# Exploring a minibinder's interface with ribosomal RNA large subunit methyltransferase H

Target, bacterial ribosomal RNA large subunit methyltransferase H: MKISIIGVGKTKFDYLNSGIERFVKMIKPMAKIEFIILKEQSSKSNCVELESNMILKSIPKDFRSILLDVKGSRVSSHQFANIISKEKDNGKNICFITGGHLGVSENLKRNVDLKISISDMTFTHQMVRLLLIEQIYRGFSIINNLNYHK

Starting minibinder: GLSPADSREMRREARLYAQSIGERYGPDASPAQQILARDAARAVGGLLDYEALSDEDRREYDRLLALVERADAGALFRNAREFVDFVDRVLAR

Predicted complex (target, then binder):
Amino acid sequence: MKISIIGVGKTKFDYLNSGIERFVKMIKPMAKIEFIILKEQSSKSNCVELESNMILKSIPKDFRSILLDVKGSRVSSHQFANIISKEKDNGKNICFITGGHLGVSENLKRNVDLKISISDMTFTHQMVRLLLIEQIYRGFSIINNLNYHK
Amino acid sequence: GLSPADSREMRREARLYAQSIGERYGPDASPAQQILARDAARAVGGLLDYEALSDEDRREYDRLLALVERADAGALFRNAREFVDFVDRVLAR
């Protein structure tokens, strides 16, 4: 199974990069992770539209697209694991999408397969990236009956 | 060193991580989540020039960071937030 993660803007802080790398290493036996990190357009008046169009063009062909949005459907860790399991059982790959600082366009929201929320809190785009990779690992731990809690 | 804006962002992110994981998982937080909370606290502590601190601030720094490093999952995220709050107070001066 391949999982792509689209993000906008680089991860600036070493501890965040180290945390992400740790989870990627732990996921490696169960899935291939690919990050697709797009350049911020925040200096431009139409940056949300530009970033969203870049995101749409970057979604790999035939991948299930899932947007992380605080207003998306709230999912528990078990529900998140069920999403991954369902797509894996159907032979599908997943592309998770996080937006930039100002979010994503309505056009992007209409053109993804699913919109979910993994937290009530609004985090920075860098922290959301870390929270997402952690949830992916937890999802595989649930699917594979691994003792991630202990 | 980090710009003032990046310094504020790092402290905010470290606090939010500790709050989110502590609230959602608490004592059930994984070893990887606990390592990350400690790494974030260390990074935030590194924003201070330790040698420039008063004797009082150095003692508080050492005490609070030791509480983060030695905590089990039940206390870790609260202790991490308290240490980040201390760093914020020093930098606000």
């Amino acid at each position: 199974m391949k999982i792509s993660i689209i993000g906008v803007g680089k991860t600036k802080f070493d501890y965040l990069n180290s945390g992400i790398e740790r989870f990627v290493k732990m996921i490696k036996p169960m899935a291939k992770i690919e990050f697709i990190i797009l350049k911020e357009q925040s200096s431009k008046s139409n940056c949300v539209e530009l970033e969203s169009n870049m995101i749409l063009k970057s979604i790999p062909k035939d991948f299930r697209s899932i947007l992380l949005d605080v207003k998306g459907s709230r999912v528990s860790s078990h529900q998140f694991a069920n999403i991954i399991s369902k797509e894996k059982d159907n032979g599908k790959n997943i592309c998770f999408i996080t937006g930039g600082h100002l979010g994503v366009s309505e056009n992007l929201k209409r053109n993804v397969d699913l919109k979910i929320s993994i937290s009530d809190m609004t985090f920075t785009h860098q922290m959301v990236r870390l929270l997402l990779i952690e949830q992916i690992y937890r999802g595989f731990s649930i699917i594979n009956n691994l003792n991630y809690h202990k | 060193g980090l710009s003032p804006a990046d310094s504020r962002e790092m402290r905010r992110e470290a606090r939010l991580y500790a709050q989110s994981i502590g609230e959602r998982y608490g004592p059930d937080a994984s070893p990887a989540q606990q390592i990350l909370a400690r790494d974030a606290a260390r990074a935030v502590g590194g924003l201070l020039d330790y040698e420039a601190l008063s004797d009082e601030d150095r003692r508080e720094y050492d005490r609070l960071l030791a509480l983060v490093e030695r905590a089990d999952a039940g206390a870790l995220f609260r202790n991490a937030r308290e240490f980040v709050d201390f760093v914020d107070r020093v930098l606000a001066r």

The site combines hydrophobic target residues (F13, Y15, F23, F123, M127, L130) with polar ones (K12, T124, E134, R138). The 93-residue binder meets it with helices 1 and 2 and nearby loops. All structures and effects here come from computation, with nothing measured experimentally.

Each variant is compared with the template, meaning the best design so far. Swapped residues always belong to the binder, and the partners they touch belong to the target.

## Helix 1 and the N-terminal loop

The first swap is Y17M, at a helix 1 tyrosine resting on target M127, L130 and L131. It is predicted to be neutral, so the template stays. Methionine keeps only M127, which suggests that the ring's wider reach is not essential.

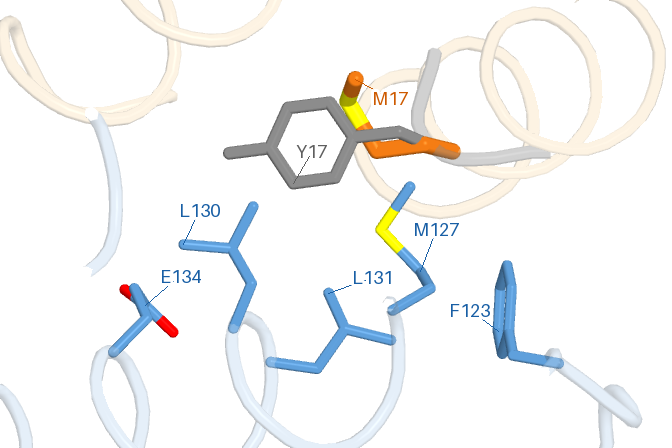
Y17M near target M127, L130 and L131, with the old side chain gray, the new one orange and target residues blue. Only one of the repeated predictions is pictured each time, with dashes for its possible hydrogen bonds; only those that persist from model to model count as bonds in the text.

Next come L2F and E13R. Binder L2 touches target F13, while binder E13 lies against F13, T124 and M127 and hydrogen-bonds to T124. The pair is predicted to be strongly deleterious, and the binder can no longer be placed reliably. A long, positive arginine may be a poor substitute beside T124, though L2F could also contribute.

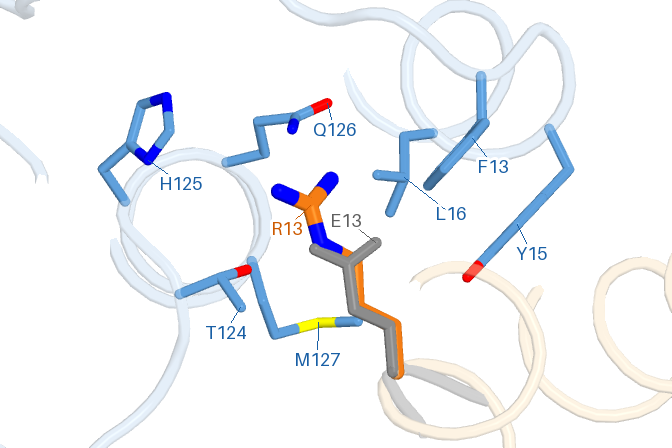
E13R laid onto the template's pose, near target F13, T124 and M127.

## Helix 2

L36T and A43Y alter a leucine touching target Y15 and L130 and an alanine touching Y15. The predicted effect is severely deleterious, with no dependable model of the complex. Threonine offers less hydrophobic surface and favors helices less, while tyrosine may crowd Y15; either could be responsible.

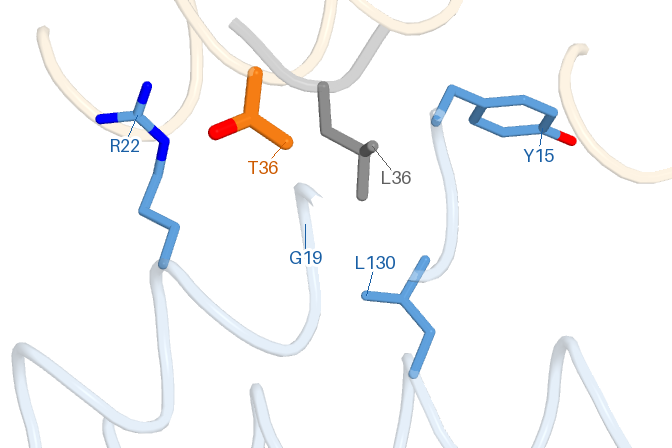
L36T superimposed on the template's pose, near target Y15 and L130.

Q33I replaces a glutamine that hydrogen-bonds to target E134 and R138, and its companion A40E replaces an alanine against Y15. This too is predicted to be highly deleterious, leaving the binding mode uncertain. Possible causes are the branched isoleucine's shape and a new charge against an aromatic ring.

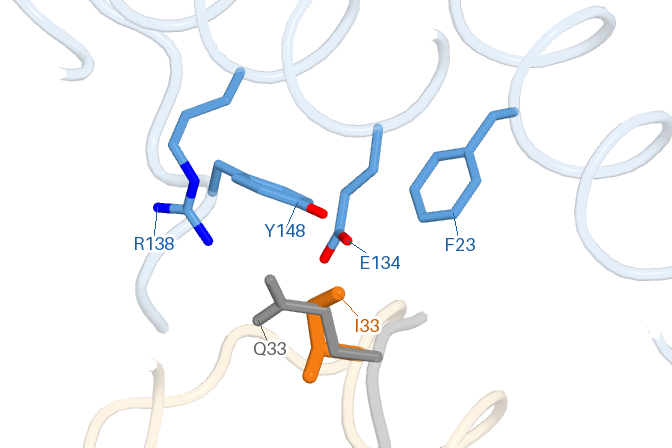
Q33I laid onto the template's pose, near target E134 and R138.

## The surface around target F123 and T124

E13D and L16A shorten two helix 1 residues: the glutamate bonded to target T124 and the leucine on target F123. Together they are predicted to be beneficial, and this variant becomes the template. Binder D13 keeps the T124 hydrogen bond and the M127 contact, A16 still reaches F123, and binder E9 now touches T124. Shorter side chains may let the helix settle more comfortably, but neither swap can be credited alone. Elsewhere, binder D28 picks up target K150, and binder Q33 loses its bond to R138.

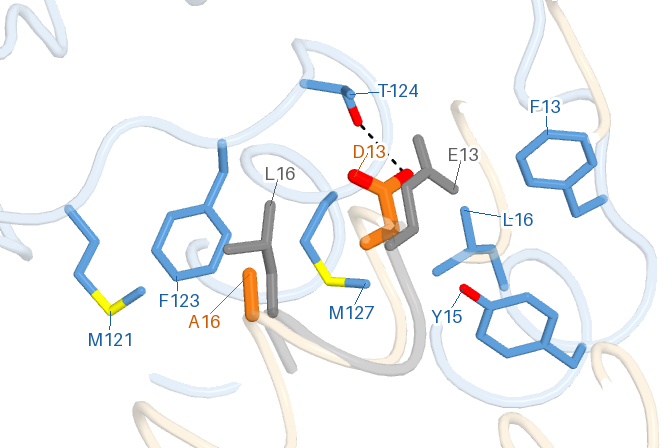
E13D and L16A near target F123, T124 and M127.

## The start of helix 2

A32V enlarges an alanine that sits on target F23. The prediction is neutral, and the alanine stays. Valine adds contacts with target R22 and M26, but binder L36 leaves Y15 and binder D39 loses its salt bridge to R22, so gains and losses may cancel.

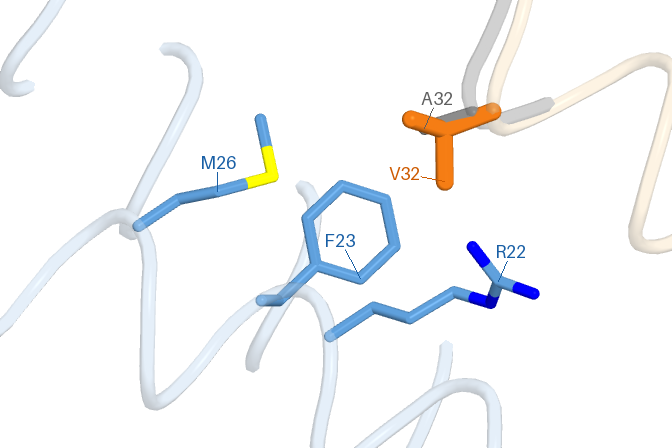
A32V near target R22, F23 and M26.

Q33E puts a charge on the side chain that hydrogen-bonds to target E134. It is predicted to be deleterious. The glutamate forms a salt bridge with R138 but also sits close to the negative E134, and that repulsion probably outweighs the gain.

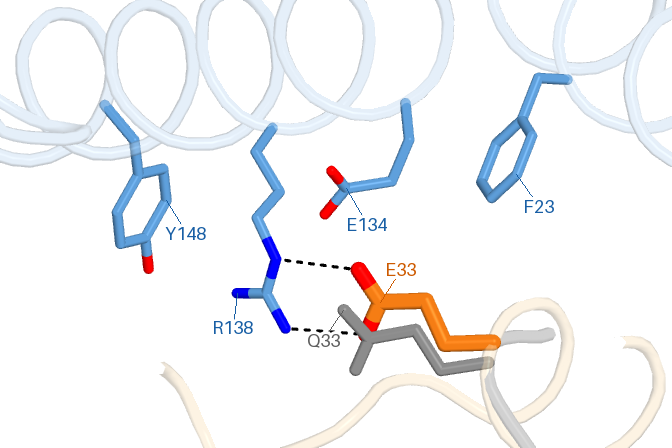
Q33E near target E134 and R138.

## The rim of the interface

Binder E9 forms a salt bridge with target K12 and touches F13 and T124; binder D39 pairs with target R22. Making E9P and D39Q together is predicted to be very deleterious, and no credible complex emerges. Both charges are gone, and proline, which lacks a backbone NH, may also distort helix 1.

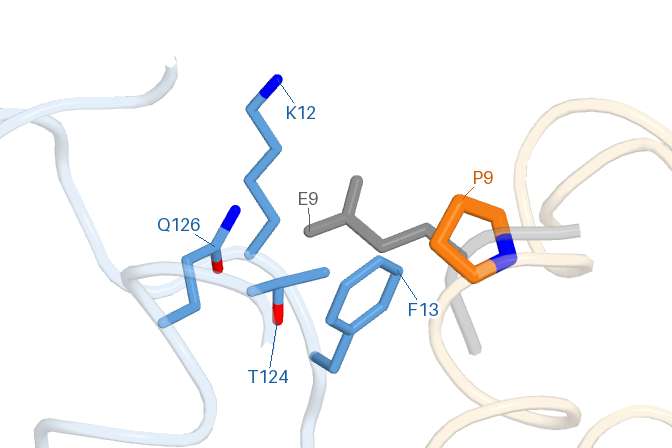
E9P near target K12, F13 and T124.

M10A trims a helix 1 methionine on target F13, while S30N changes a loop serine hydrogen-bonded to target Y148. A large deleterious effect is predicted. A10 still touches F13 and gains a backbone hydrogen bond to Y15, whereas N30 touches Y148 without bonding to it. The binder's D28 and D39 also lose their partners. Either the missing serine bond or the reduced hydrophobic bulk could matter.

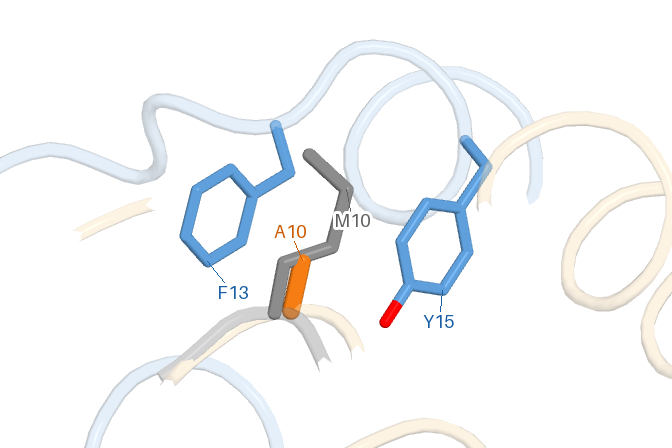
M10A near target F13 and Y15.

L2A and D13R revisit the leucine on target F13 and the acid bonded to T124. The variant is predicted to be strongly deleterious, with its placement unresolved. Both variants carrying arginine at binder position 13 fare this way, which casts suspicion on it, although both also change position 2.

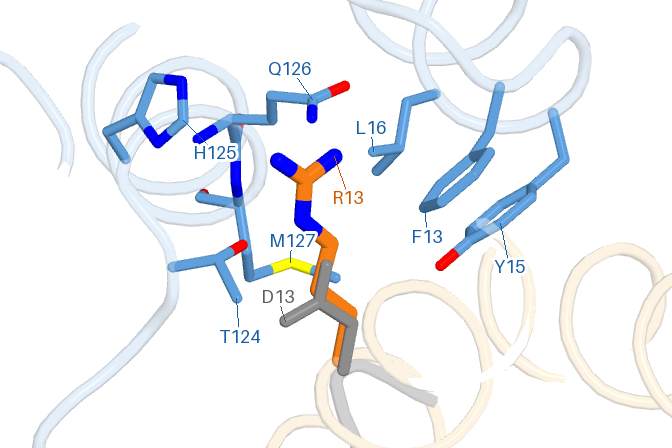
D13R overlaid on the template's pose, near target F13, T124 and M127.

## Helix 2 and the connecting loop

L36F exchanges the leucine touching target Y15 and L130 for an aromatic residue. On its own it is predicted to be strongly beneficial, and it joins the template. Phenylalanine keeps both partners and extends to target L16 and M127. The likely explanation is a hydrophobic hollow that leucine only partly fills and the broad ring occupies more completely.

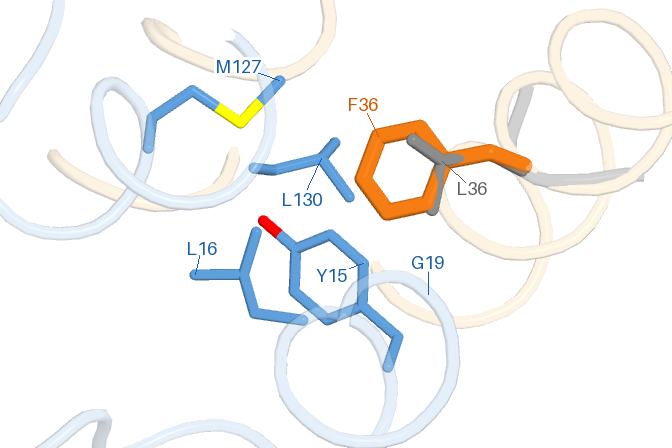
L36F near target Y15, L16, M127 and L130.

Y25F removes the hydroxyl from a helix 1 tyrosine that hydrogen-bonds to and lies against target R138. It comes with D39P, at the aspartate paired with R22. The outcome is predicted to be severely deleterious, with no trustworthy binding geometry. Lost polar contacts and a proline within helix 2 are both plausible causes.

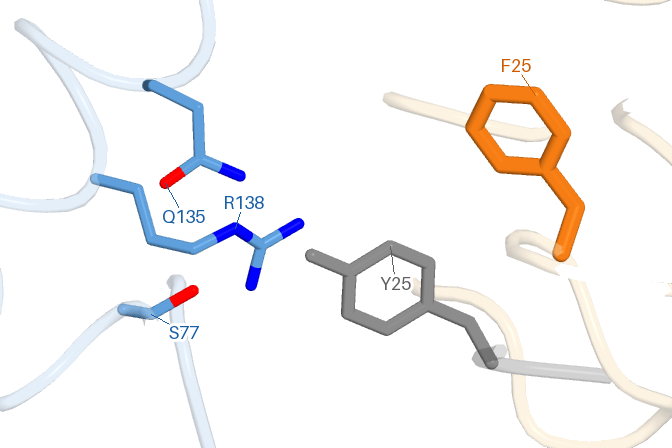
Y25F laid onto the template's pose, near target S77, Q135 and R138.

Q33F tries a ring in place of the glutamine bonded to target E134. This swap is predicted to be highly deleterious. Phenylalanine touches E134 but cannot replace the hydrogen bond, and it finds no hydrophobic partner. A rigid ring probably fits this spot poorly.

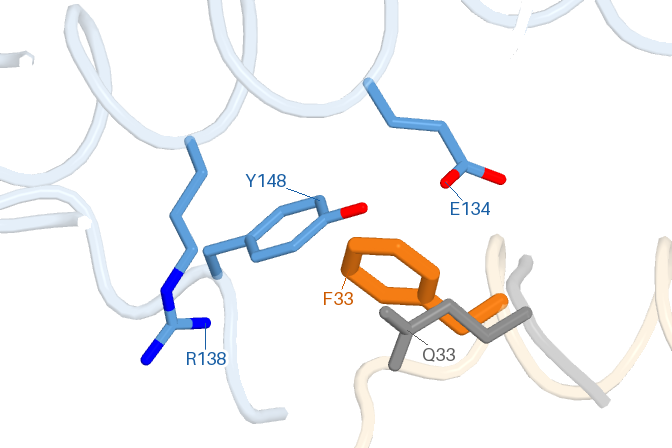
Q33F near target E134, R138 and Y148.

L2Y and Q33L change the leucine on target F13 and that same glutamine. The combination is predicted to be beneficial, and both swaps are carried forward. Y2 stays on F13, while L33 gives up the hydrogen bond and nestles against target F23 and E134. Reaching F23, which phenylalanine does not manage, may compensate for the lost bond. The gain could also come from Y2, and the earlier isoleucine variant cautions against assuming that any aliphatic residue will do.

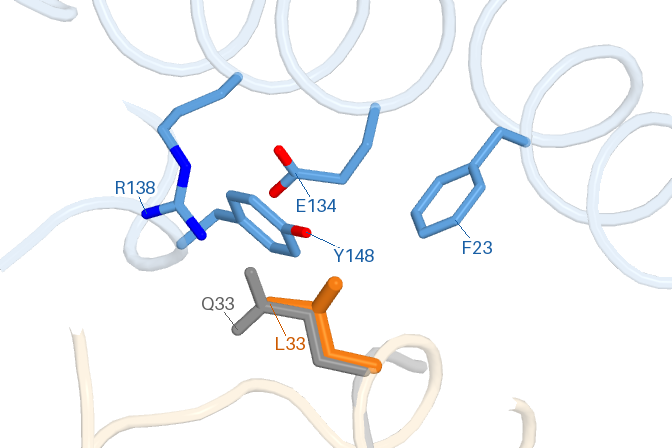
Q33L near target F23 and E134.

## Contacts at target F123, Y148 and K150

A16W enlarges the alanine on target F123, and D28Q neutralizes the loop aspartate touching target K150. The predicted result is deleterious. Tryptophan spreads across M121, T122 and F123, yet Q28 only grazes K150, binder Y17 leaves L130, and binder R24 loses its bond to the I118 backbone. The bulky ring may displace helix 1, or the missing negative charge may be the cost.

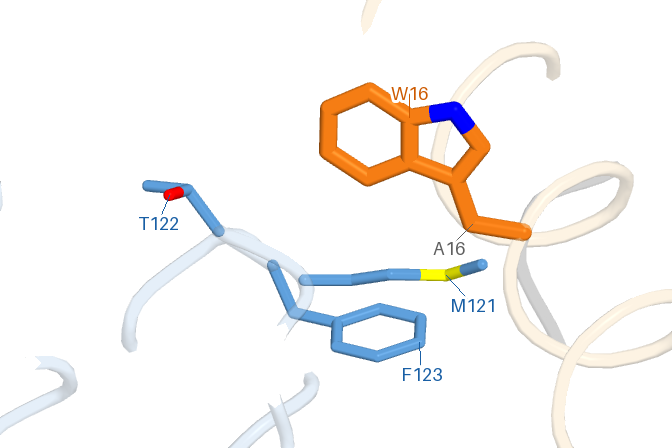
A16W near target M121, T122 and F123.

S30L replaces the serine bonded to target Y148, and F36K replaces the ring among target Y15, L16, M127 and L130. The pair is predicted to be strongly deleterious, and the model finds no convincing way to dock it. Burying lysine in a hydrophobic hollow is probably costly, and leucine cannot supply the serine's hydrogen bond.

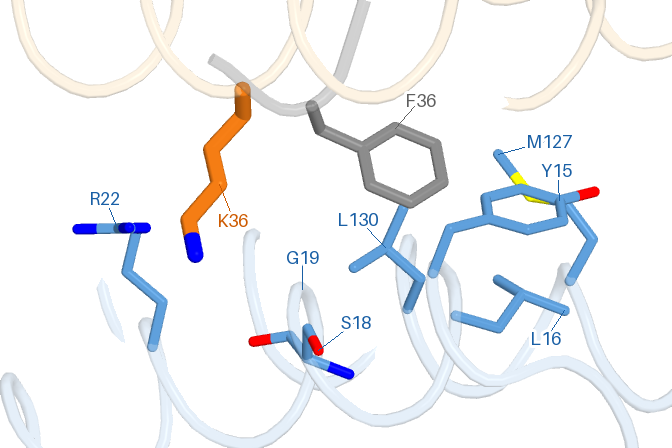
F36K superimposed on the template's pose, near target Y15, L16, M127 and L130.

## The resulting design

The best design carries L2Y, E13D, L16A, Q33L and L36F. It is predicted to be a large improvement on the start, with a confidently modelled interface.

Final sequence: GYSPADSREMRRDARAYAQSIGERYGPDASPALQIFARDAARAVGGLLDYEALSDEDRREYDRLLALVERADAGALFRNAREFVDFVDRVLAR

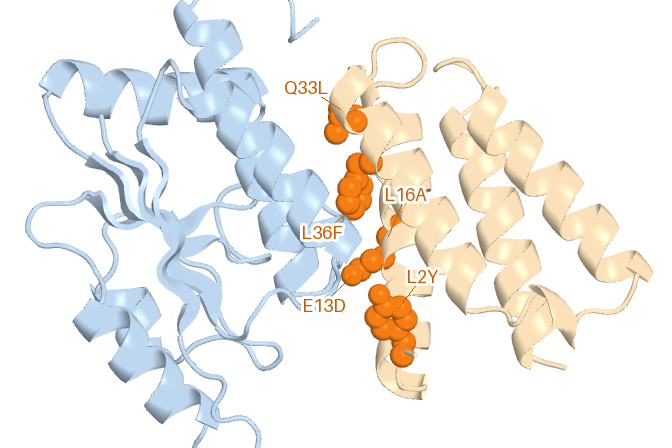
The final complex, with the target pale blue, the binder pale orange and the changed side chains as orange spheres.

## What this target wants

Most clearly, the predictions favor an aromatic ring at binder position 36, filling the space among target Y15, L16, M127 and L130. Position 33 is selective: glutamine is workable and leucine appears in the best design, while glutamate and phenylalanine are each disfavored. Positions 17 and 32 are more forgiving, accepting methionine and valine respectively.

The remaining preferences rest on paired swaps and are less certain. The predictions favor a short acid at binder position 13 bonded to target T124, together with a small residue at 16 over F123. They also support keeping the binder's Y2 and M10 on target F13, E9 beside K12, Y25 bonded to R138, S30 bonded to Y148, and alanines 40 and 43 against Y15.

They argue against arginine at binder position 13, polar or charged residues at 36, and proline within either helix. Extra contacts alone are a poor guide, since the variants with V32 and W16 touch more of the target at those positions without any predicted benefit.